Nanobody mutations against Drosophila whacked

An arginine on a loop, set among helices that carry both charged and hydrophobic side chains, marks the site considered here on TBC1 domain family member whacked (wkd) of Drosophila melanogaster. All structures are predictions, and each effect on binding is computed from the modelled interface rather than measured.

Target sequence: MATAPRSLDTISLCSTVSSCPDRNGFYGGFQRTDKPKEPLSKAQIIAREKKWLYMIDNWSIYMSKNYKKIRDRCRKGIPKSVRPKAWFYLSGAYLLKKKNPNVYNELLEKPGNPTTIEEIKKDKHRQFPFHEMFLDEQKVGQIELFNVLKAYSIYNPKVGFCQAQAPIAAFLLMHLPAEDAFWVFVSVCDVYLQDYFIPGLEVIQNDAGILEGLLKKTCPPVYRHLQKHKVEPLLYMTDWFLCAMTRTLPWETLLRVWDCFLAEGIRVIFKVALVIIGASLSRHKVRKTCTGLCETLAVLRSPEEHIVEEEFIINNMMRLNLRVEDFQIEHTRQKARRAKQKAQQEAESSGSGNGHRRNMPTL

Starting nanobody (VHH): QVQLQESGGGLVQPGGSLRLSCAASGFTFSEYWMSWVRQAPGEGREWVSSISGSGGSTYYADSVKGRFTIARDNVKNTLYLLMDSLKSDDTAVYYCAKDTYSEWFLGDFDYWGQGTQVTVSS

Folding the sequences together gives this model.
């Protein structure tokens, strides 16, 4: 359930997250797009389609020698007619399918783990439609969704099934035939979101810490506010990251974000999250109303409509001054912090000596 | 009518332990994520821990990780928080909260108990 959007009208972001405040003194603000997006003409659409089809026909050459052009064209948005094929190539699924020509059908013939199958059936039924724009009430779509999730659970039994995978698989099935969707799904789950769905959730917990550290760099006043009120990042980011935004963004924005995500990886999800957090909480008067846990979560879970608009999200994520090394520094820092924290907590639990058995954090 | 009733709070010395309970009624307990949230005097509410309907998945705030354990008994419709190695910073009113229905933790709490006081003082 989405709550009502918060009123965040104008946000200014000066060059990066440096010290240039807007007219009202807000540090690290996000700029609204002042001009409406102009629709592309038919001729412009056709020209972009031709460029994409040529690039796909020469994919290995572009990937090896001119990846920047692929990335830049993804950032502009993939034309609707070619997007499914572009995603199939961007994800590397075309190679996975080529290497494994019978594997999907073989997996479908296997019975699967009975407990996992029941989890899939229960979740599939209750989830449809999660986003009324992604899956119409087609019975064929529900059968294909079950098949893809079942096949994956057998393909990667270390993961099995995680409920957050259902909206990702459903989203892909709206664009691709079932076997192609399966291989894109495998790539997303095993490469882009590597280890996210393994029980224990260490990766998503680590990424919550990375997001917090990146927020400190990009939006210091918002970071300080969340720290002051002890709003833990897992409370608002888990749905965003586990589902790769498929339950969070409106349709057109989601498509554009995925165009970038499949080209650039998980960093896109981080950047989109930072834009939502920053834009929702950058204004001081909004922070004044967010003095507790519930008020803050409500703002973050129901961002104003203009914040989740396509051009706002894409333009502001491009304006974030975050380099690959910024992510690497935070990743290393949080991984070390988690390892130290786990060792210390295990030592303290053993030292208490009262027979305490601690459940390890799991998803 | 959803009802949540906490118990088990009290006065304890630093390093001590307590077990909080929350009796739930008026809904299908096993279908919902349940959480503990605390509020220290003069402060806002702070999320502590959450557990899935089945009990298979748990989350903890960094401030309590390794010291607190969340558990549930779906036969008795009871949520628990086992608190070890208590610190003065843990002094708060502890609330049991029901999440709205979801396949994963949302932190969207639609019903709350009246709270139980935990005081950690030397």
């Amino acid at each position: 359930m989405a709550t009502a959007p918060r009123s965040l009208d104008t946000i200014s972001l000066c060059s990066t997250v440096s010290s240039c405040p807007d007219r009202n003194g807000f540090y690290g603000g996000f700029q609204r797009t002042d001009k409406p997006k102009e629709p592309l003409s038919k001729a412009q659409i056709i020209a972009r389609e031709k460029k994409w089809l040529y690039m796909i026909d020469n994919w290995s050459i572009y990937m090896s020698k001119n990846y920047k052009k692929i990335r830049d064209r993804c950032r502009k948005g993939i034309p609707k007619s070619v997007r499914p094929k572009a995603w199939f190539y961007l994800s590397g699924a075309y190679l996975l399918k080529k290497k494994n020509p019978n594997v999907y059908n073989e997996l479908l013939e296997k019975p699967g783990n009975p407990t996992t199958i029941e989890e899939i059936k229960k979740d599939k039924h209750r989830q449809f439609p999660f986003h009324e724009m992604f899956l119409d009430e087609q019975k064929v779509g529900q059968i294909e969704l079950f098949n893809v999730l079942k096949a994956y659970s057998i393909y990667n039994p270390k993961v099995g099934f995680c409920q957050a995978q259902a909206p990702i698989a459903a989203f892909l099935l709206m664009h691709l035939p079932a076997e192609d969707a399966f291989w894109v799904f495998v790539s997303v789950c095993d490469v882009y979101l590597q280890d996210y769905f393994i029980p224990g959730l260490e990766v998503i917990q680590n990424d919550a810490g990375i997001l917090e550290g990146l927020l400190k760099k990009t939006c210091p006043p918002v970071y300080r506010h969340l720290q002051k009120h002890k709003v833990e990042p897992l409370l608002y980011m888990t749905d965003w990251f586990l589902c790769a935004m498929t339950r969070t963004l409106p349709w057109e924005t989601l498509l554009r974000v995925w165009d970038c995500f499949l080209a650039e990886g998980i960093r896109v999800i981080f950047k989109v999250a930072l834009v939502i957090i920053g834009a929702s909480l950058s204004r001081h008067k909004v922070r004044k109303t967010c003095t507790g846990l519930c008020e803050t979560l409500a703002v973050l879970r129901s961002p104003e409509e203009h914040i989740v608009e396509e051009e706002f999200i894409i333009n502001n994520m491009m304006r974030l001054n975050l380099r690959v090394e910024d992510f690497q520094i935070e990743h290393t820092r949080q991984k070390a912090r988690r390892a130290k924290q786990k060792a210390q907590q295990e030592a303290e639990s053993s030292g208490s000596g009262n027979g305490h058995r601690r459940n390890m954090p799991t998803l | 009518q959803v009802q949540l009733q906490e118990s088990g709070g009290g006065l304890v010395q630093p390093g001590g332990s307590l077990r909080l309970s929350c009796a739930a009624s008026g809904f299908t307990f096993s279908e919902y994520w349940m959480s503990w949230v605390r509020q220290a005097p003069g402060e806002g509410r702070e999320w502590v821990s959450s557990i899935s309907g089945s009990g298979g998945s748990t989350y903890y705030a960094d401030s309590v990780k390794g010291r607190f354990t969340i558990a549930r008994d779906n036969v008795k419709n009871t949520l628990y928080l086992l608190m070890d190695s208590l610190k003065s910073d843990d002094t708060a009113v502890y609330y049991c909260a029901k999440d709205t229905y979801s396949e994963w933790f949302l932190g969207d709490f639609d019903y709350w108990g009246q709270g139980t006081q935990v005081t950690v003082s030397s």

Numbering runs sequentially along each chain and follows no antibody scheme. Each mutant is made from, and compared with, the reference, meaning the best design so far. The first reference is the starting nanobody, which cannot be placed reliably on the target.

W104Y/F105L/L106F is just as poor a predicted binder as the start. These mutations reshuffle large side chains in CDR3 without settling the nanobody anywhere, so there are no dependable contacts to compare.

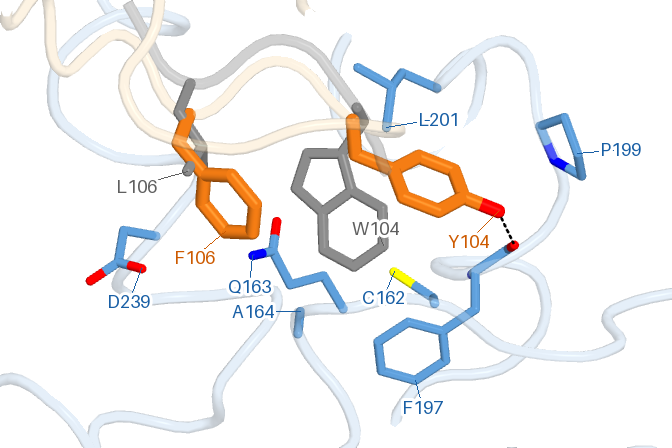
W104Y and L106F near target Gln163, Ala164 and Asp239, with the old binder laid onto the new pose, old side chains in gray, new ones in orange and target residues in blue. In every panel, a dashed line is a polar contact in that particular model; only those that persist from model to model count as bonds in the text.

W104Y/L106Y leaves predicted binding equally poor. With tyrosine at both CDR3 positions the placement remains uncertain, and the start stays the reference.

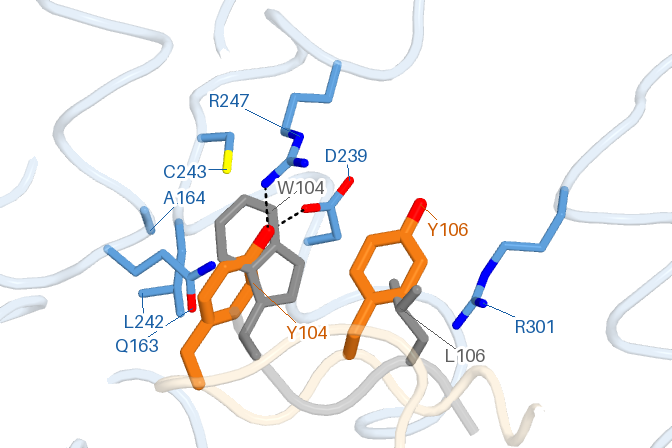
W104Y and L106Y with target Gln163, Asp239, Arg247 and Arg301.

S57F/W104Y is predicted to be neither helpful nor harmful. An aromatic ring in CDR2 alongside the CDR3 tyrosine still yields no trustworthy complex.

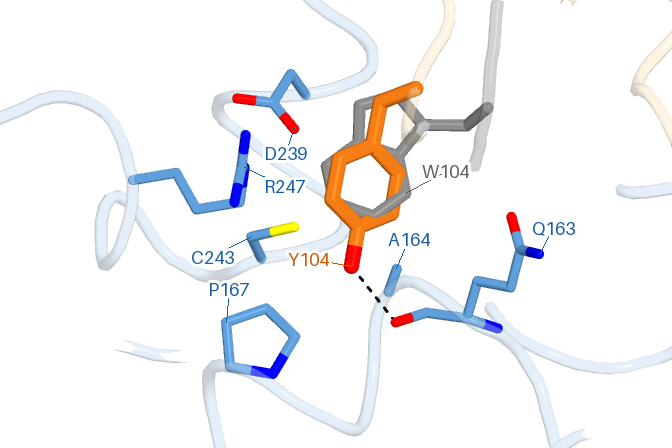
W104Y with target Gln163, Ala164, Cys243 and Arg247.

S30D/W104Y is a far better predicted binder and becomes the reference. The nanobody now takes a defined position, with its Tyr104 resting against target Gln163, Ala164 and Arg247. Tyrosine is smaller than tryptophan and ends in a hydroxyl, which may suit this partly polar surface. However, the earlier mutants also carry Tyr104, so it is not enough in every setting. Binder Asp30 in CDR1 has no lasting contact with the target, and its part is unexplained.

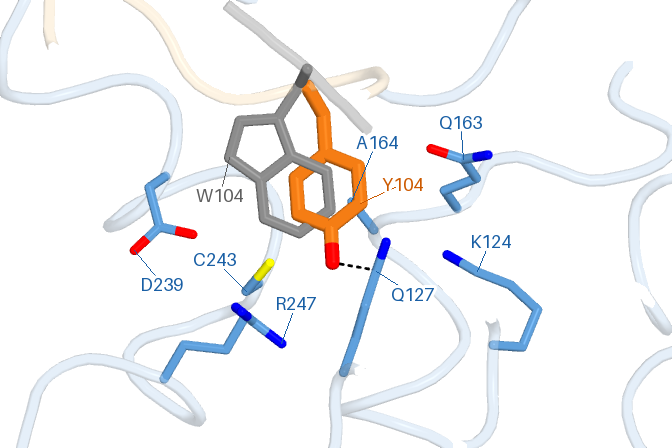
W104Y among target Gln127, Gln163, Ala164 and Arg247.

D30S/F105Y/L106F is predicted to be very harmful. In the reference, the backbone of binder Leu106 hydrogen-bonds to target Arg301, while binder Asp30 and Phe105 have no regular partners. The mutant loses its defined placement, and the blame cannot be divided among the mutations.

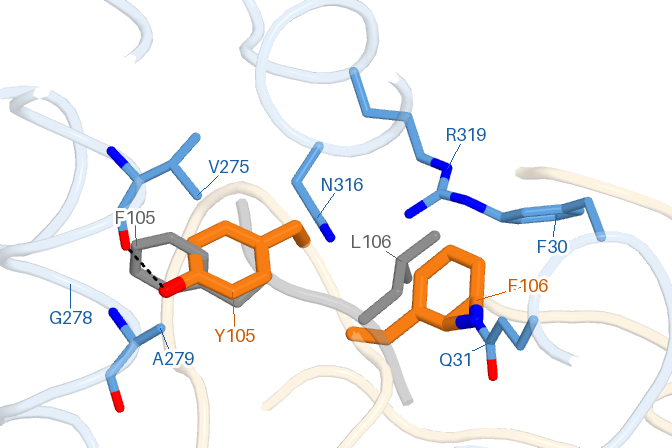
F105Y and L106F near target Phe30, Val275 and Arg319, with the old binder laid onto the new pose.

D30S/G53Y gives a far poorer predicted binder, again with an uncertain placement. Neither binder position engages the target steadily in the reference, so the contacts offer no explanation. Replacing a flexible glycine with tyrosine could strain CDR2, but the removal of Asp30 could also matter.

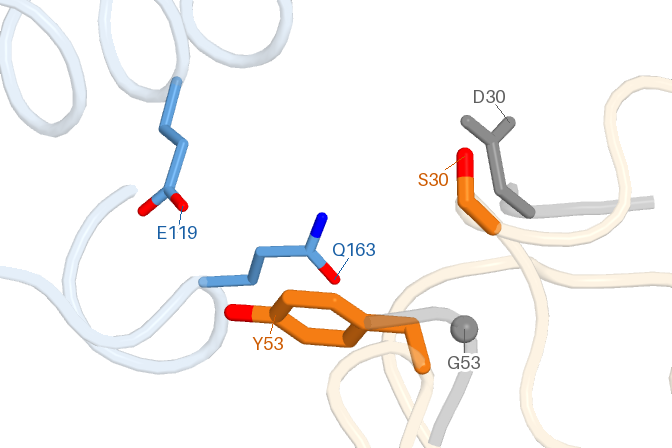
G53Y and D30S with target Glu119 and Gln163.

D30S/S57Y/T58K is also a much poorer predicted binder. In the reference, binder Ser57 grazes target Gly200 and Leu201, and binder Thr58 just reaches target Gln205. Larger side chains may crowd this edge of CDR2, though the mutant complex is too uncertain to show it.

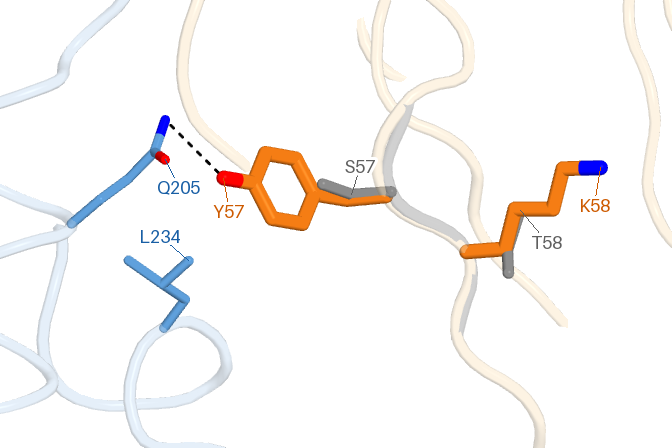
S57Y and T58K near target Gln205 and Leu234, with the old binder laid onto the new pose.

D30S/Y101D is predicted to be helpful and is carried forward. Binder Tyr101 has no steady partner in the reference, whereas Asp101 forms a salt bridge with target Arg247. That charge pairing is the likely gain, even as binder Ala61 loses its contact with target Glu232. Binder position 30 stays unengaged and evidently need not be aspartate. The reference is now the start plus Y101D/W104Y.

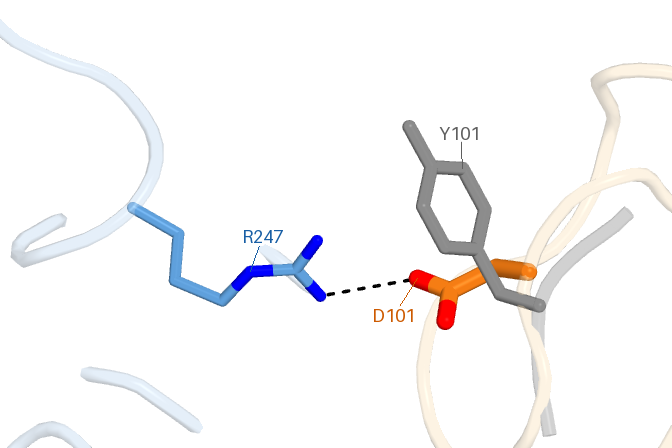
Y101D with target Arg247.

With D101Y/L106F, the nanobody is a far poorer predicted binder and can no longer be placed reliably. It gives up the aspartate that pairs with target Arg247 and puts a rigid ring where binder Leu106 only brushes target Leu235. Either change could be responsible.

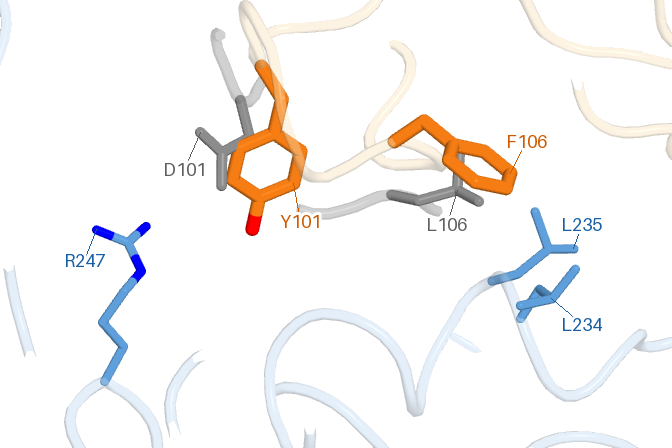
L106F and D101Y with target Leu234, Leu235 and Arg247.

D101Y/D108E is predicted to be strongly harmful. In the reference, binder Asp101 pairs with target Arg247, and binder Asp108 lies against target Arg301 in a salt bridge. The mutant has no dependable placement. Glutamate keeps the charge but reaches farther, which may spoil the fit to Arg301, although its effect is not separated from the loss of Asp101.

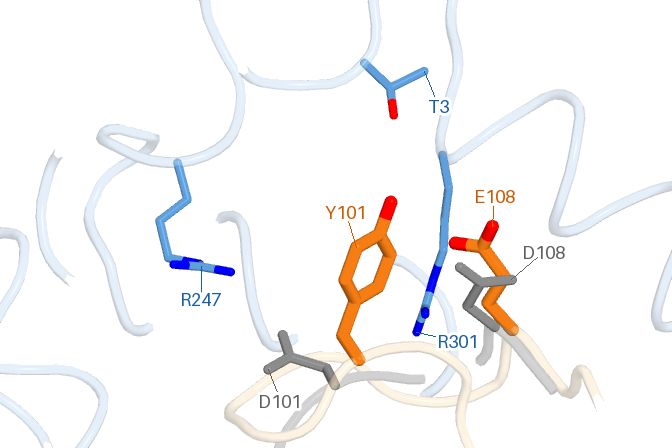
D108E and D101Y with target Arg247 and Arg301.

D99E/T100G/D101Y is predicted to be harmless but no improvement, so the reference stands. Binder positions 99 and 100 hold no steady contact before or after. Binder Tyr101 trades the salt bridge to target Arg247 for a light touch on target Arg126 and Gln127. Binder Tyr104 also leaves target Cys243 and Arg247, and binder Asp62 loses a backbone hydrogen bond to target Glu232. New contacts may compensate, notably a salt bridge from binder Glu31 to target Lys122.

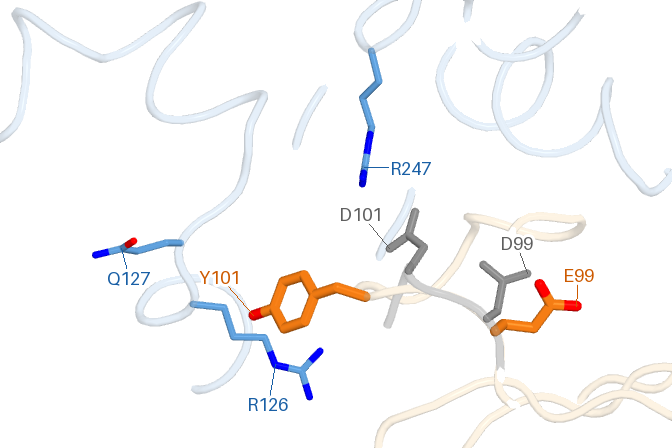
D101Y and D99E with target Arg126, Gln127 and Arg247.

D101Y/E103D makes a far poorer predicted binder. In the reference, binder Glu103 lies along target Arg126 and Gln163 and forms a salt bridge with that arginine. The shorter Asp103 pairs with target Arg247 instead and comes close to the like charge of target Asp123, while binder Tyr101 finds no partner. The nanobody shifts, losing hydrogen bonds from its Tyr59 to target Leu201 and from its Asp62 to target Glu232. Glutamate's reach may therefore matter at 103, though E103D is not tested alone.

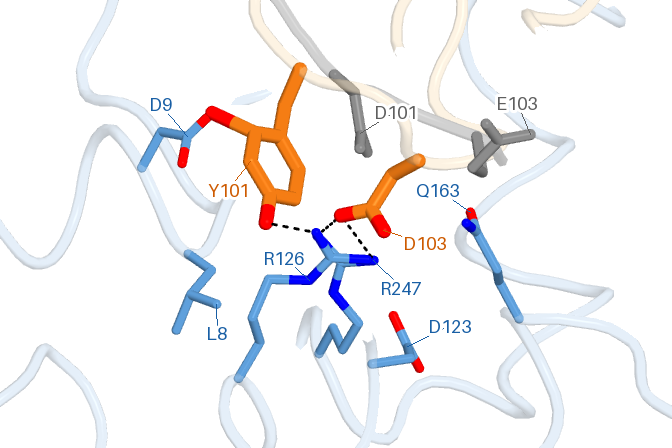
E103D and D101Y with target Asp123, Arg126, Gln163 and Arg247.

D99G/D101Y is a slightly better predicted binder and takes over as the reference. Here binder Tyr101 replaces the salt bridge to target Arg247 by leaning on target Arg126 and hydrogen-bonding to it. Binder position 99 still has no steady contact, but glycine may let CDR3 settle differently: binder Leu106 now meets target Leu234, and binder Gly107 forms a main-chain hydrogen bond with target Leu235. Relative to the start, this design is D99G/W104Y.

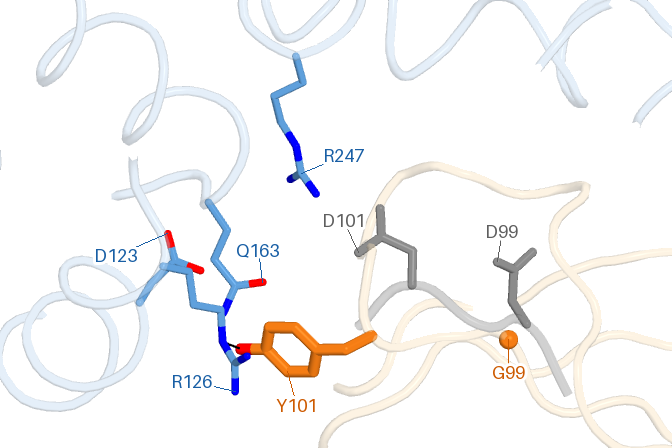
D101Y and D99G with target Asp123, Arg126, Gln163 and Arg247.

S50A/G99D is predicted to be harmful. Neither binder position contacts the target steadily in either design, so the effect appears indirect. The nanobody moves, and its Tyr59 loses both the hydrogen bond to the backbone of target Leu201 and its contact with target Ile204. Binder Phe105 slides from target Asp239 to Leu235, and binder Lys65 approaches the like charge of target Arg338. A new hydrogen bond from binder Tyr104 to target Asp239 apparently does not make up for this.

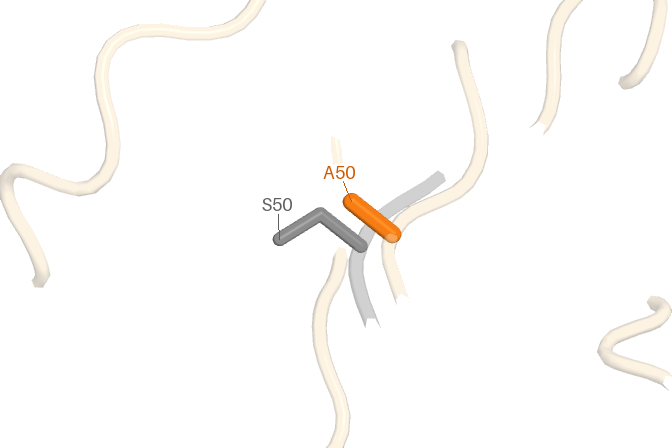
S50A, with no target residue close enough to be drawn.

Y59F/D62K/G99D yields a better predicted binder, which becomes the reference. Framework Asp62 of the binder has a salt bridge to target Arg337 but sits near the negative charges of target Glu212 and Glu232. Lys62 instead pairs with Glu212 and lies against Glu232, keeping the backbone hydrogen bond to it, so a likely repulsion becomes an attraction. Binder Phe59 lacks the hydroxyl that bonds to the backbone of target Leu201, but it nestles against that leucine as well as target Ile204, Gln205 and Leu234.

Nearby, binder Gly56 and Thr58 gain backbone hydrogen bonds to target Gly200 and Gln205, respectively, while the bond from binder Gly107 to target Leu235 disappears. The restored binder Asp99 has no steady partner. Both the charge reversal and the closer CDR2 fit are plausible causes, and neither is isolated. The design now carries Y59F/D62K/W104Y.

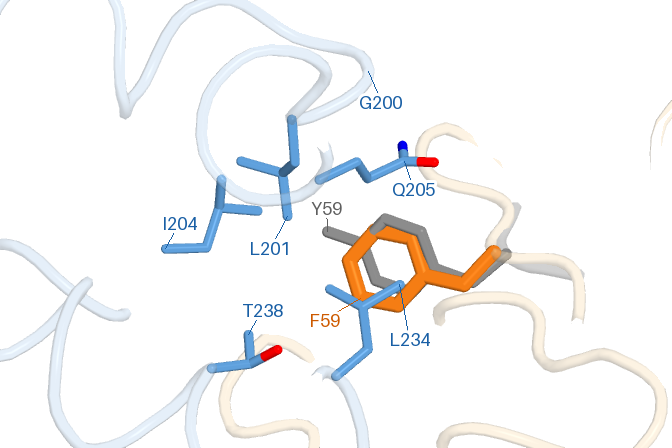
Y59F with target Leu201, Ile204, Gln205 and Leu234.

F59Y/K62D/Y101W is a poorer predicted binder. Binder Asp62 is again close to the like charge of target Glu232, and exchanges the salt bridge with target Glu212 for bonds to target Arg337 and Gln341. Binder Tyr59 recovers its hydrogen bond to target Leu201 but leaves target Ile204, and the backbone bonds of binder Gly56 and Thr58 are lost. Binder Trp101, replacing a tyrosine that is unengaged in this reference, only skims target Arg126 and Arg247. Gains elsewhere, including a salt bridge from binder Glu31 to target Arg126, seem insufficient. The result supports the Phe59 and Lys62 pair, although the tryptophan may share the blame.

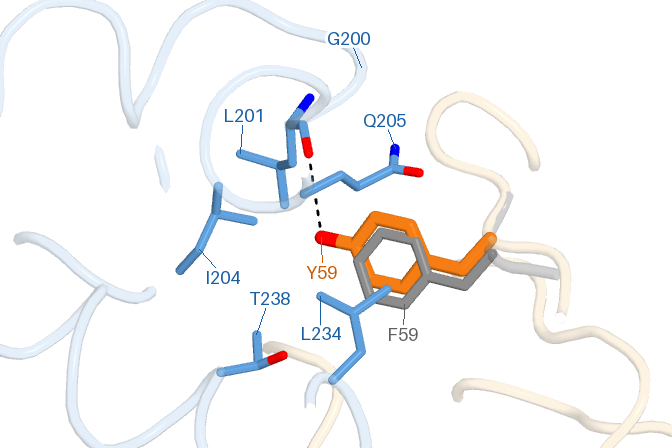
F59Y with target Gly200, Leu201, Ile204 and Gln205.

L106D is predicted to be helpful and is kept. Binder Leu106 rests against target Asp239 and hydrogen-bonds through its backbone to target Arg301. Asp106 instead forms a salt bridge with target Arg247, which presumably outweighs its closeness to the negative Asp239 and the lost contact between binder Tyr104 and target Ala164. Since this mutation is made alone, the predicted gain belongs to it.

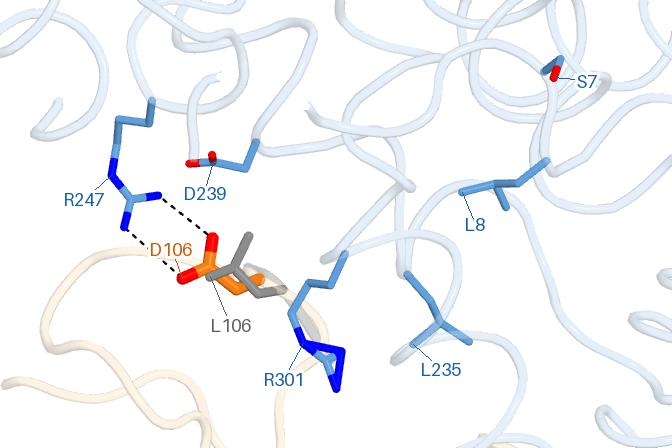
L106D with target Leu235, Asp239, Arg247 and Arg301.

The best design overall is Y59F/D62K/W104Y/L106D, a far better predicted binder than the start, with a confidently modelled interface.

Final sequence: QVQLQESGGGLVQPGGSLRLSCAASGFTFSEYWMSWVRQAPGEGREWVSSISGSGGSTFYAKSVKGRFTIARDNVKNTLYLLMDSLKSDDTAVYYCAKDTYSEYFDGDFDYWGQGTQVTVSS

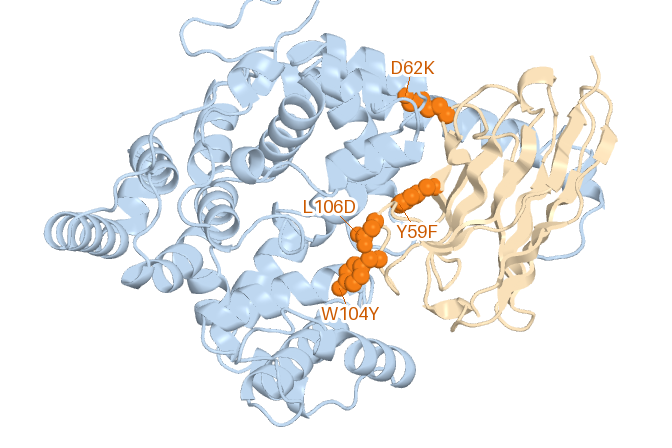
The whole final complex, with the target in pale blue, the binder in pale orange and the side chains that differ from the start as orange spheres.

The predictions favor a binder whose CDR3 brings acidic and polar side chains to the target's arginines. Target Arg247 gains an aspartate partner in two separate improvements, from binder position 101 in one and 106 in the other. In the final model, binder Asp108 pairs with target Arg301, binder Ser102 hydrogen-bonds to target Arg126, and binder Glu103 lies on target Gln163. A polar aromatic suits binder position 104, where tyrosine fits against target Arg126, Cys243 and Arg247 and hydrogen-bonds to target Gln127.

The models also favor aromatic cover for the target's hydrophobic patch, with binder Phe59 over target Leu201, Ile204 and Leu234, binder Trp33 on target Leu201, and binder Trp47 and Phe105 on target Leu235. Small residues at binder positions 56 to 58 supply hydrogen bonds to target Gly200 and Gln205. A positive side chain is favored at binder position 62, facing target Glu212 and Glu232, while binder Glu31 and Glu46 answer target Lys122 and Lys230.

The predictions lean against an acid at binder position 62, aromatic rings at 106, bulky residues at 53, 57 and 58, and changes in the length of the acids at 103 and 108. Each of these cautions rests on mutations made in combination, so they are less certain than the predicted preference for aspartate over leucine at 106.